# Side-chain swaps in a minibinder against an actinomycete SGNH/GDSL hydrolase

Target, an SGNH/GDSL hydrolase family protein from Actinomycetes: MIRRAHDHGLQALGATILPFEGDSLGFYTPEREAARQALNRWIRTSGAYDGVVDFDAAVRDPQHPGRLLAAYDSGDGLHPNDAGMAAMAQAFPLKLLRR

Starting binder, 93 residues: QSIAEKIFDEALEESKNPPKRKKGESEKEYIARALKEAYKKIRKLRKSNPNLSPEEVASMSPPGFILTFLVDGNGNIYPVVAPTPEAAKKLFQ

Folding the sequences together gives this model.
């Protein structure tokens, strides 16, 4: 992935997966939360990307990290609202856009 | 060719004409707009896979998709939504 992006003059940024406990679609299980944490650890630490955008950290509830912060939740426990999108945009590494 | 490789090849081709920053739009506003479109795509993909086996559903982290941004030298971004490596492996079998 990353080598092919570089061959096309592109950089690749990996984004962490948002929390989803309490989602209205019923996707949450403890096993899927464990899988999310493992994938996010891989995204953060694997070196597979030119940079990491830690959206999970930007929008999770610090009192309950398996859930979106209520202020950022669109109402389904899964998709961010406009305030959540703004918080994620602030977490985006602007220096990679200005190369 | 795997499903993940097909998605990536299509993303590389589409990234040649990425969404552009609008006149007067700040970088943060541009990123927020790109995020809205990416999560709209994720929501649509989640709904289009209602008949996955219980094992396939269990292996897909919600939403079972990883978001990657392809960034060019002009500050344009193209969001790519791909199945997680584990989900892609099962779907390609």
């Amino acid at each position: 992935m990353i080598r092919r992006a570089h061959d096309h003059g592109l950089q690749a940024l990996g984004a962490t997966i948002l929390p989803f406990e309490g989602d209205s679609l019923g996707f949450y299980t403890p096993e899927r939360e464990a899988a999310r944490q493992a994938l996010n650890r891989w995204i953060r630490t694997s070196g597979a990307y030119d940079g990491v955008v830690d959206f999970d950290a930007a929008v999770r509830d610090p009192q309950h990290p398996g859930r979106l912060l209520a202020a950022y939740d669109s109402g389904d426990g899964l998709h961010p609202n406009d305030a959540g999108m703004a918080a994620m945009a602030q977490a985006f590494p602007l220096k990679l856009l200005r190369r | 060719q795997s499903i993940a490789e097909k998605i990536f090849d299509e993303a590389l081709e589409e990234s040649k004409n990425p969404p552009k920053r609008k006149k007067g739009e700040s970088e943060k506003e541009y990123i927020a707009r790109a995020l809205k479109e990416a999560y709209k795509k994720i929501r649509k993909l989640r709904k289009s896979n209602p008949n996955l086996s219980p094992e396939e559903v269990a292996s897909m982290s919600p939403p079972g998709f990883i978001l990657t941004f392809l960034v060019d030298g002009n500050g344009n971004i193209y969001p790519v939504v791909a199945p997680t490596p584990e989900a892609a492996k099962k779907l390609f079998q």

The site centred on an exposed target strand, Gln11 to Ala15, which paired with the binder's first strand through the backbones of Leu67, Phe69 and Val71. Alongside it, the binder's second helix covered a hydrophobic patch that included target Phe55, Met88, Phe92 and Leu97.

All structures and binding outcomes here are computational predictions, and none came from an assay. Each variant was built on the template, the best design up to that point, and replaced it only if predicted to bind better. Residues are the binder's unless assigned to the target.

## 1. Positions 28, 68 and 71

Against the starting template, the p.Lys28Arg, p.Thr68Ile, p.Val71Ile variant won on predicted affinity and was carried forward. Lys28, in the second helix, had only leaned on target Gln90, whereas arginine hydrogen-bonded to the backbone of target Ala89, Gln90 and Phe92. On the strand, Ile68 settled against target Met1 and Tyr49, which threonine had merely grazed. Ile71 kept valine's contacts and, one carbon larger, also reached target Phe92 and Leu96. Any of the three could have contributed.

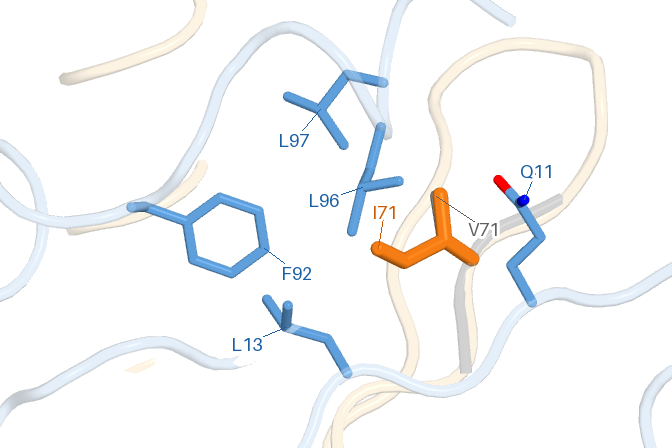
The p.Val71Ile swap beside target Leu13, Phe92, Leu96 and Leu97, with the old side chain gray, the new one orange and target residues blue. Each close-up shows one of several predicted models, with close polar atoms joined by dashes; the text follows the consensus of the predictions, so the two can differ.

## 2. Positions 5 and 43

With p.Glu5Tyr and p.Arg43Leu, predicted affinity was lowered relative to the template. Arg43, in the second helix, had hydrogen-bonded to target Ser74 and rested on target His79. Leucine, shorter and nonpolar, lost the bond and made only glancing contact. Tyr5 offered little compensation, just brushing target Arg4.

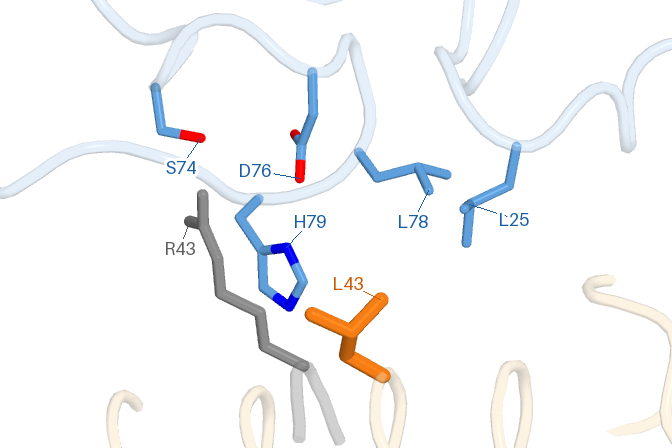
The p.Arg43Leu swap near target Ser74, Leu78 and His79.

## 3. Positions 27, 31 and 35

The variant with p.Glu27Gln, p.Ile31Thr and p.Leu35Asp behaved in the prediction as a severely compromised binder. No reliable binding arrangement emerged. In the template, Glu27 had formed a salt bridge with target Arg98, while Ile31 and Leu35 covered the hydrophobic patch. Burying an aspartate against target Phe55 and Met88 would probably be costly, although the other swaps may have shared the blame.

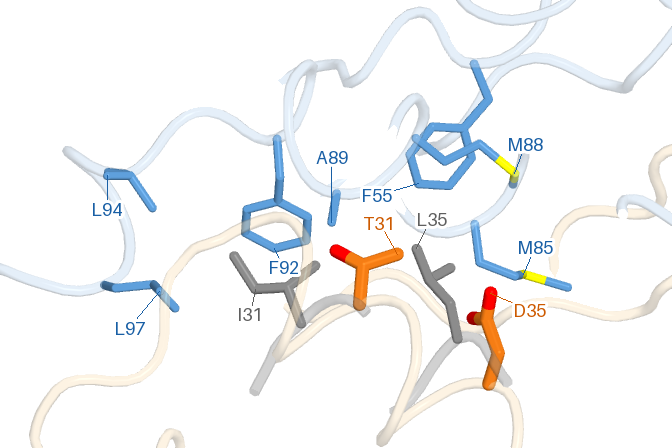
The p.Leu35Asp and p.Ile31Thr swaps, laid onto the earlier design's pose, near target Phe55, Met88, Ala89 and Phe92.

## 4. Positions 66, 77, 81 and 82

Together, p.Ile66Gln, p.Ile77Leu, p.Val81Pro and p.Ala82Ile appeared favorable to modelled binding, and this variant became the template. On the first strand, Gln66 retained isoleucine's contact with target Ile43, reached target Ile17, and hydrogen-bonded to target Tyr49 and the target Ala15 backbone. Its amide seemed suited to polar groups set among hydrophobic ones. On the second strand, Leu77 sat more firmly on target Leu97, while positions 81 and 82 had no stable target contact before or after.

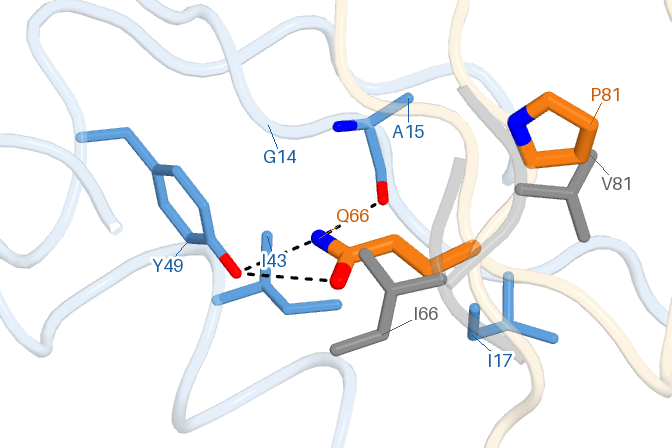
The p.Ile66Gln and p.Val81Pro swaps, shown with target Ala15, Ile17, Ile43 and Tyr49.

## 5. Positions 32, 63, 71 and 75

The p.Ala32Val, p.Pro63Ser, p.Ile71Gln, p.Gly75Ala variant lost heavily to the template on predicted affinity. The binder shifted on the target. Polar Gln71 left isoleucine's hydrophobic pocket and lost the backbone bond to target Gln11, and Ala75 lost glycine's backbone bond to target Leu97. Val32 gained contact with target Met85, and the loop residue Ser63 traded target Phe20 and Leu78 for target Leu18. Disruption around positions 71 and 75 was a plausible cause.

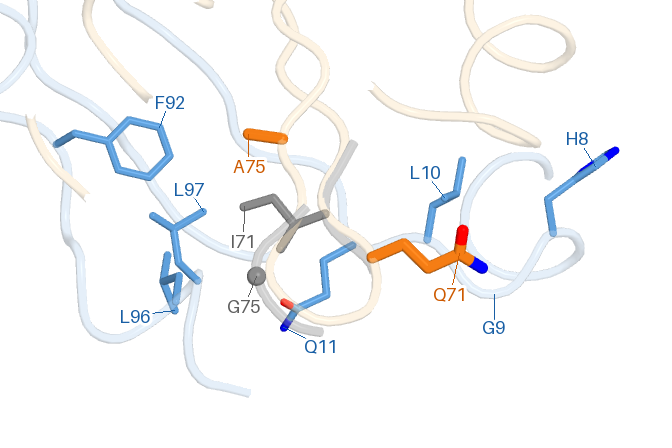
The p.Ile71Gln and p.Gly75Ala swaps near target Leu10, Gln11, Leu96 and Leu97.

## 6. Positions 16, 55 and 66

With p.Lys16Tyr, p.Glu55Ser and p.Gln66Glu, computed affinity fell far below the template's. Glu66 still bonded to target Tyr49 but no longer to the target Ala15 backbone, consistent with a carboxylate lacking the amide's hydrogen-bond donor. In the third helix, Ser55 forfeited a salt bridge to target Arg32. Tyr16 gained contact with target His8, evidently too little to compensate.

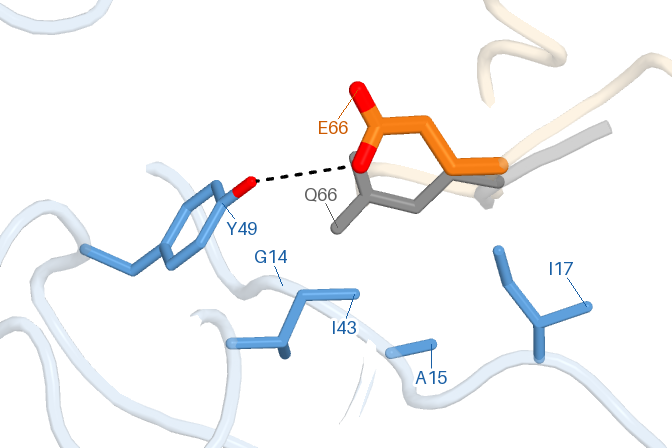
The p.Gln66Glu swap beside target Ala15, Ile17, Ile43 and Tyr49.

## 7. Positions 28 and 69

The variant with p.Arg28Met and p.Phe69Leu was predicted to behave much like the template, which was retained. Met28 lost arginine's hydrogen bonds but lay against target Ala89, Gln90 and Leu94. Leu69 preserved the strand pairing and the contacts with target Phe55 and Phe92, adding packing on target Leu13 and Val53. Either both swaps were tolerated or their effects cancelled.

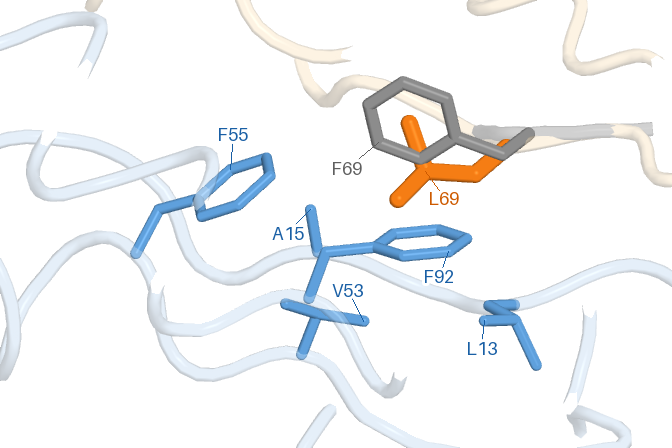
The p.Phe69Leu swap among target Leu13, Val53, Phe55 and Phe92.

## 8. Positions 27 and 77

Placed in the template, p.Glu27Leu and p.Leu77Val seemed inconsequential for predicted binding and were not kept. Leu27 gave up the salt bridge to target Arg98 but still touched target Leu94, and Val77 remained on target Leu97. The Gly75 backbone bond also disappeared, suggesting that neither polar link was essential.

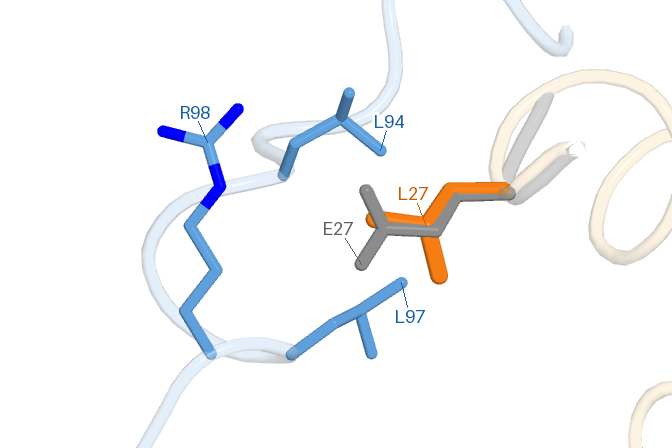
The p.Glu27Leu swap near target Leu94, Leu97 and Arg98.

## 9. Positions 71 and 75

Against the template, the p.Ile71Ala, p.Gly75Ala variant lost by a wide margin on modelled affinity. Alanine was too small to fill the pocket formed by target Leu13, Phe92, Leu96 and Leu97. As in variant 5, the binder moved and both positions lost their backbone bonds. Because both variants carried Ala75, its effect could not be separated from the loss of Ile71.

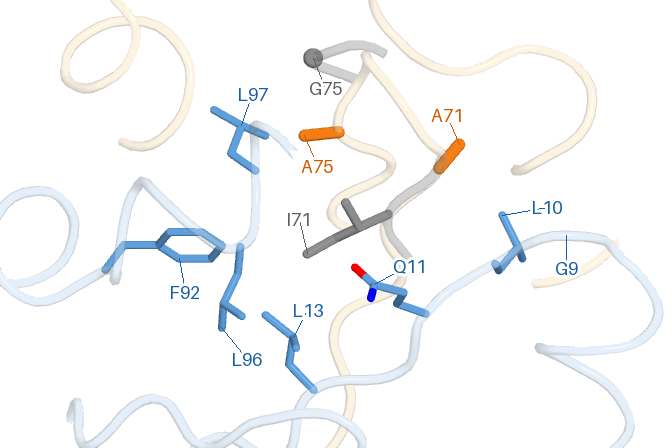
The p.Ile71Ala and p.Gly75Ala swaps near target Leu13, Phe92, Leu96 and Leu97.

## 10. Positions 35 and 59

With p.Leu35His and p.Ser59Ala, predicted affinity was raised, and the variant became the template. His35 kept leucine's contacts with target Phe55 and Met88 and added target Met85. Unlike aspartate, histidine can remain neutral and offer a flat ring to aromatic and sulfur-containing neighbors. In the third helix, Ala59 rested on target Phe27, which serine had scarcely reached. Neither swap was tested alone.

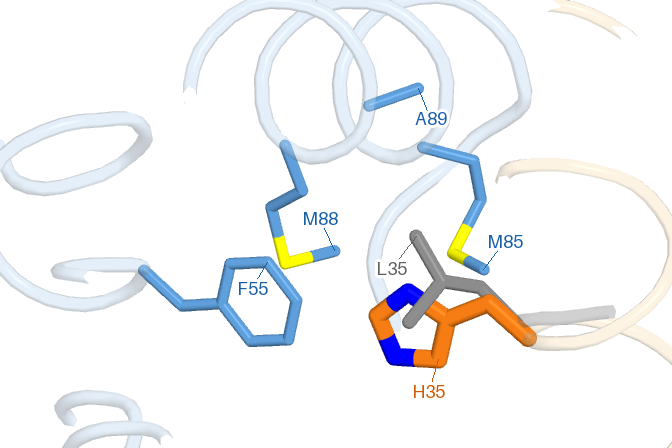
The p.Leu35His swap among target Phe55, Met85, Met88 and Ala89.

## 11. Positions 62, 67 and 68

The variant with p.Pro62Leu, p.Leu67Asn and p.Ile68Leu behaved as a greatly weakened binder in the model. In the loop, Leu62 lost proline's contacts with target His79 and Pro80 while gaining target Phe27. Asn67 kept the backbone bond to target Ala15, and Leu68 stayed on target Tyr49. These modest changes did not explain so large a loss, though removing proline's rigidity and placing asparagine in a strand may have destabilized the binder.

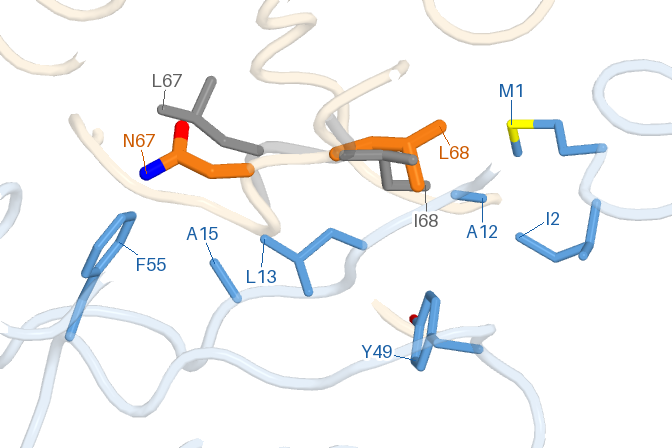
The p.Leu67Asn and p.Ile68Leu swaps near target Ala12, Ala15, Tyr49 and Phe55.

## 12. Positions 8, 43 and 86

The combination of p.Phe8Asp, p.Arg43Leu and p.Glu86Ile appeared unfavorable to predicted binding. In the fourth helix, Ile86 extended glutamate's contact with target Ala35 to target Phe27, Arg32 and Arg36, but Glu55 lost its salt bridge to that same Arg32. Asp8 added a bond to the target Met1 backbone, and position 43 remained marginal. The new contacts may not have repaid the lost bridge and the removal of hydrophobic Phe8.

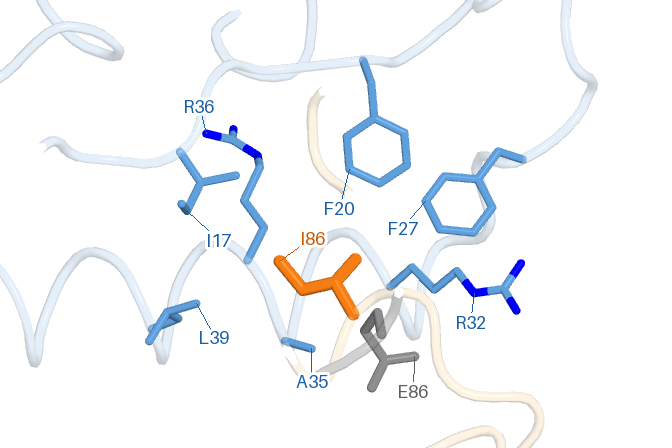
The p.Glu86Ile swap near target Phe27, Arg32, Ala35 and Arg36.

## 13. Positions 9, 31, 55 and 68

The p.Asp9Pro, p.Ile31Met, p.Glu55Asp, p.Ile68Val variant lost badly to the template on computed affinity. Its placement was too uncertain for contacts to be assigned. Proline could have broken the first helix while removing Asp9's salt bridge to target Arg4. The other swaps altered side chains that had met target Phe92, Arg32 and Tyr49, respectively, so no single cause was established.

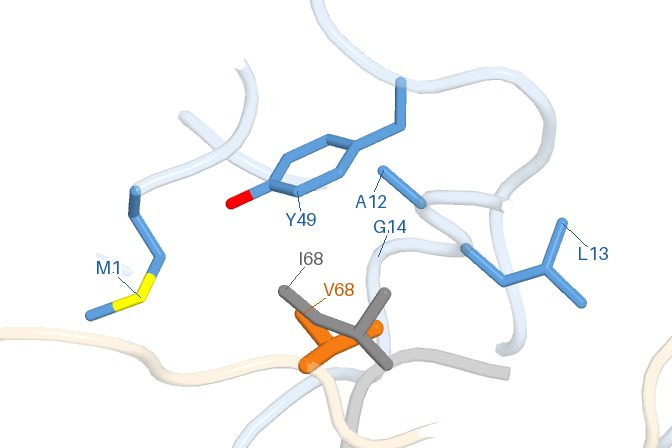
The p.Ile68Val swap near target Ala12, Leu13 and Tyr49.

## 14. Positions 12, 66, 67 and 71

With p.Leu12Val, p.Gln66Leu, p.Leu67Ala and p.Ile71Tyr, predicted affinity dropped steeply from the template's. Positions 67 and 71 kept their backbone pairing, but Leu66 lost both glutamine hydrogen bonds. Tyr71, perhaps too bulky for the pocket, lay along the target strand and lost target Phe92 and Leu97. In the first helix, Val12 no longer reached target Arg4 or Ala5. Strand pairing alone seemed insufficient.

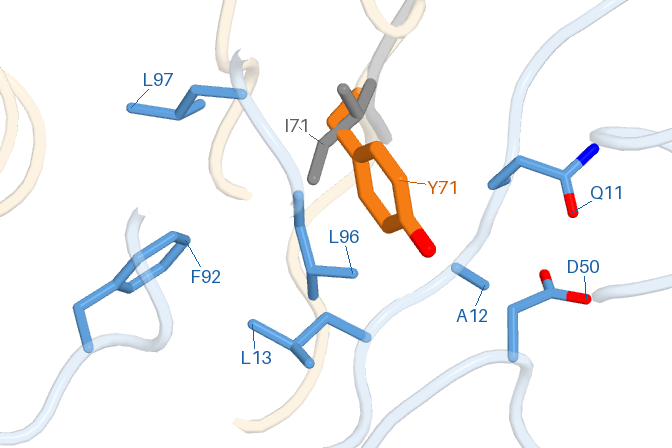
The p.Ile71Tyr swap near target Gln11, Ala12, Leu13 and Leu96.

## 15. Positions 28, 39, 54 and 68

The variant with p.Arg28Gln, p.Tyr39Phe, p.Pro54Ala and p.Ile68Val was predicted to be a poorer binder than the template. Gln28 made none of arginine's backbone bonds, and the smaller Val68 only skimmed target Tyr49. Phe39 stayed on target Met85, and position 54 had little contact either way. The changes at 28 and 68 were the likeliest contributors.

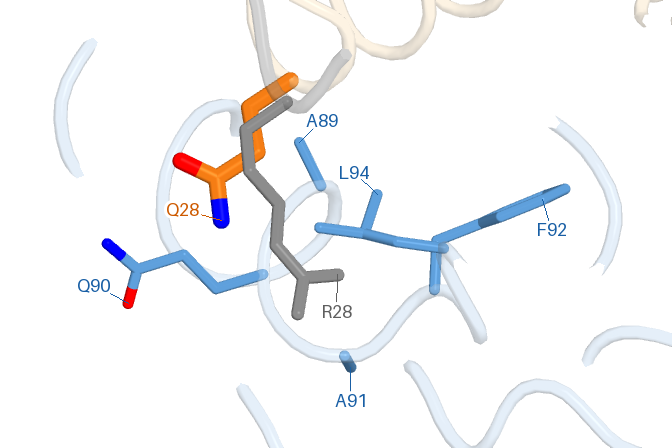
The p.Arg28Gln swap beside target Ala89, Gln90, Phe92 and Leu94.

## 16. Positions 28, 35 and 66

In the template, p.Arg28Lys, p.His35Leu and p.Gln66Ile together seemed unfavorable to modelled binding. All three restored starting residues. Lys28 bonded only to target Gln90, Leu35 lost target Met85, and Ile66 kept its hydrophobic contacts without the hydrogen bonds. This supported the three template residues as a group.

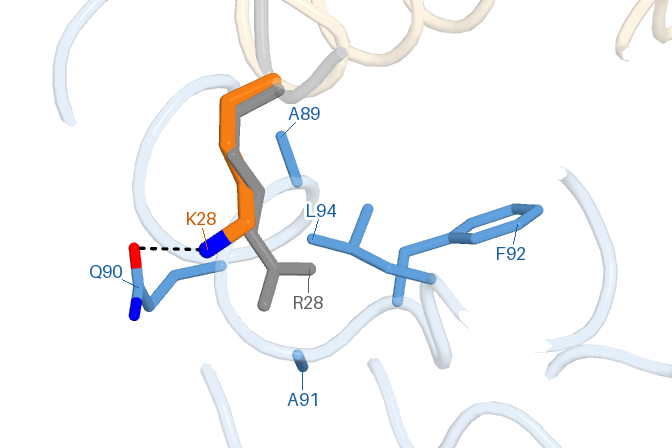
The p.Arg28Lys swap near target Ala89, Gln90 and Phe92.

## 17. Positions 28 and 65

Against the template, the p.Arg28Lys, p.Phe65Val variant lost on predicted affinity. Lys28 still lay on target Gln90 and Leu94 but made no hydrogen bonds, suggesting that positive charge could not substitute for arginine's multiple donors. Position 65, on the first strand, only grazed target Ile17 in either form, although an effect on the binder's fold remained possible.

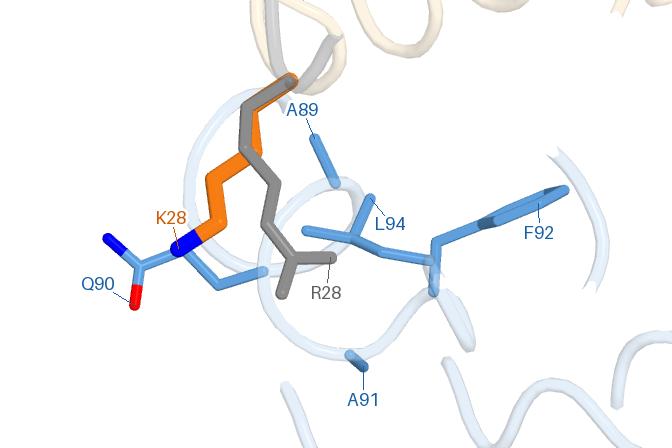
The p.Arg28Lys swap with target Gln90, Phe92 and Leu94.

## 18. Positions 68 and 71

With p.Ile68Phe and p.Ile71Leu, computed affinity was lowered relative to the template. Phe68 met target Tyr49 as isoleucine had. Leu71 retained the backbone bond and target Leu97 but lost target Leu13, Phe92 and Leu96. Since leucine and isoleucine are the same size, the pocket appeared sensitive to branching.

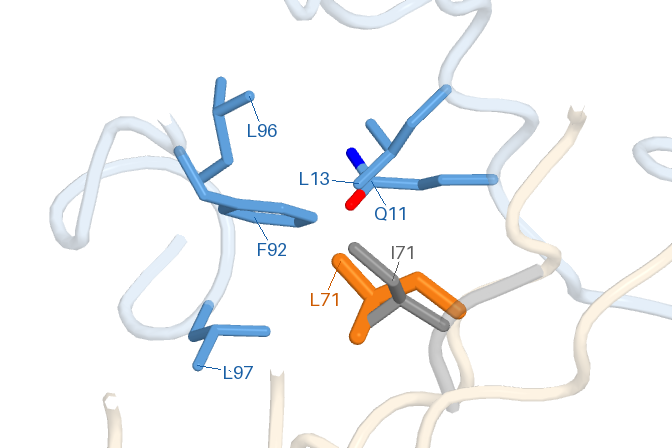
The p.Ile71Leu swap near target Gln11, Leu13, Phe92 and Leu97.

## The best design and the target's preferences

Variant 10 was the best overall and carried the swaps from variants 1, 4 and 10. It was predicted to bind far better than the starting design, with a confidently modelled interface.

Final binder: QSIAEKIFDEALEESKNPPKRKKGESEREYIARAHKEAYKKIRKLRKSNPNLSPEEVAAMSPPGFQLIFLIDGNGNLYPVPIPTPEAAKKLFQ

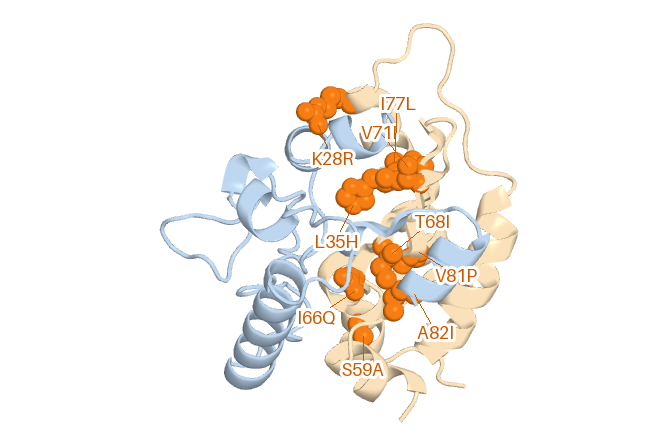
The whole final complex, with the target pale blue, the binder pale orange and side chains that differ from the start as orange spheres.

Because swaps came in groups, preferences at single positions are inferences. The predictions favored backbone pairing of binder positions 67, 69 and 71 with the target strand, supported by well-fitted side chains. These were isoleucine in the pocket at 71, phenylalanine or leucine at 69, isoleucine at 68 against target Tyr49, and glutamine at 66 to bond with target Ala15 and Tyr49.

On the second helix, they favored hydrophobic Ile31, a neutral ring such as histidine at 35, and arginine at 28 to engage the target backbone, although methionine there was tolerated alongside Leu69. At the margins, they favored small, nonpolar Ala59 on target Phe27 and acidic residues at 9 and 55 facing target Arg4 and Arg32. The salt bridge from position 27 appeared dispensable.

The predictions argued against aspartate on the hydrophobic patch, proline within the first helix, acidic or purely hydrophobic replacements for Gln66, and a smaller, polar, bulkier or differently branched residue in place of Ile71.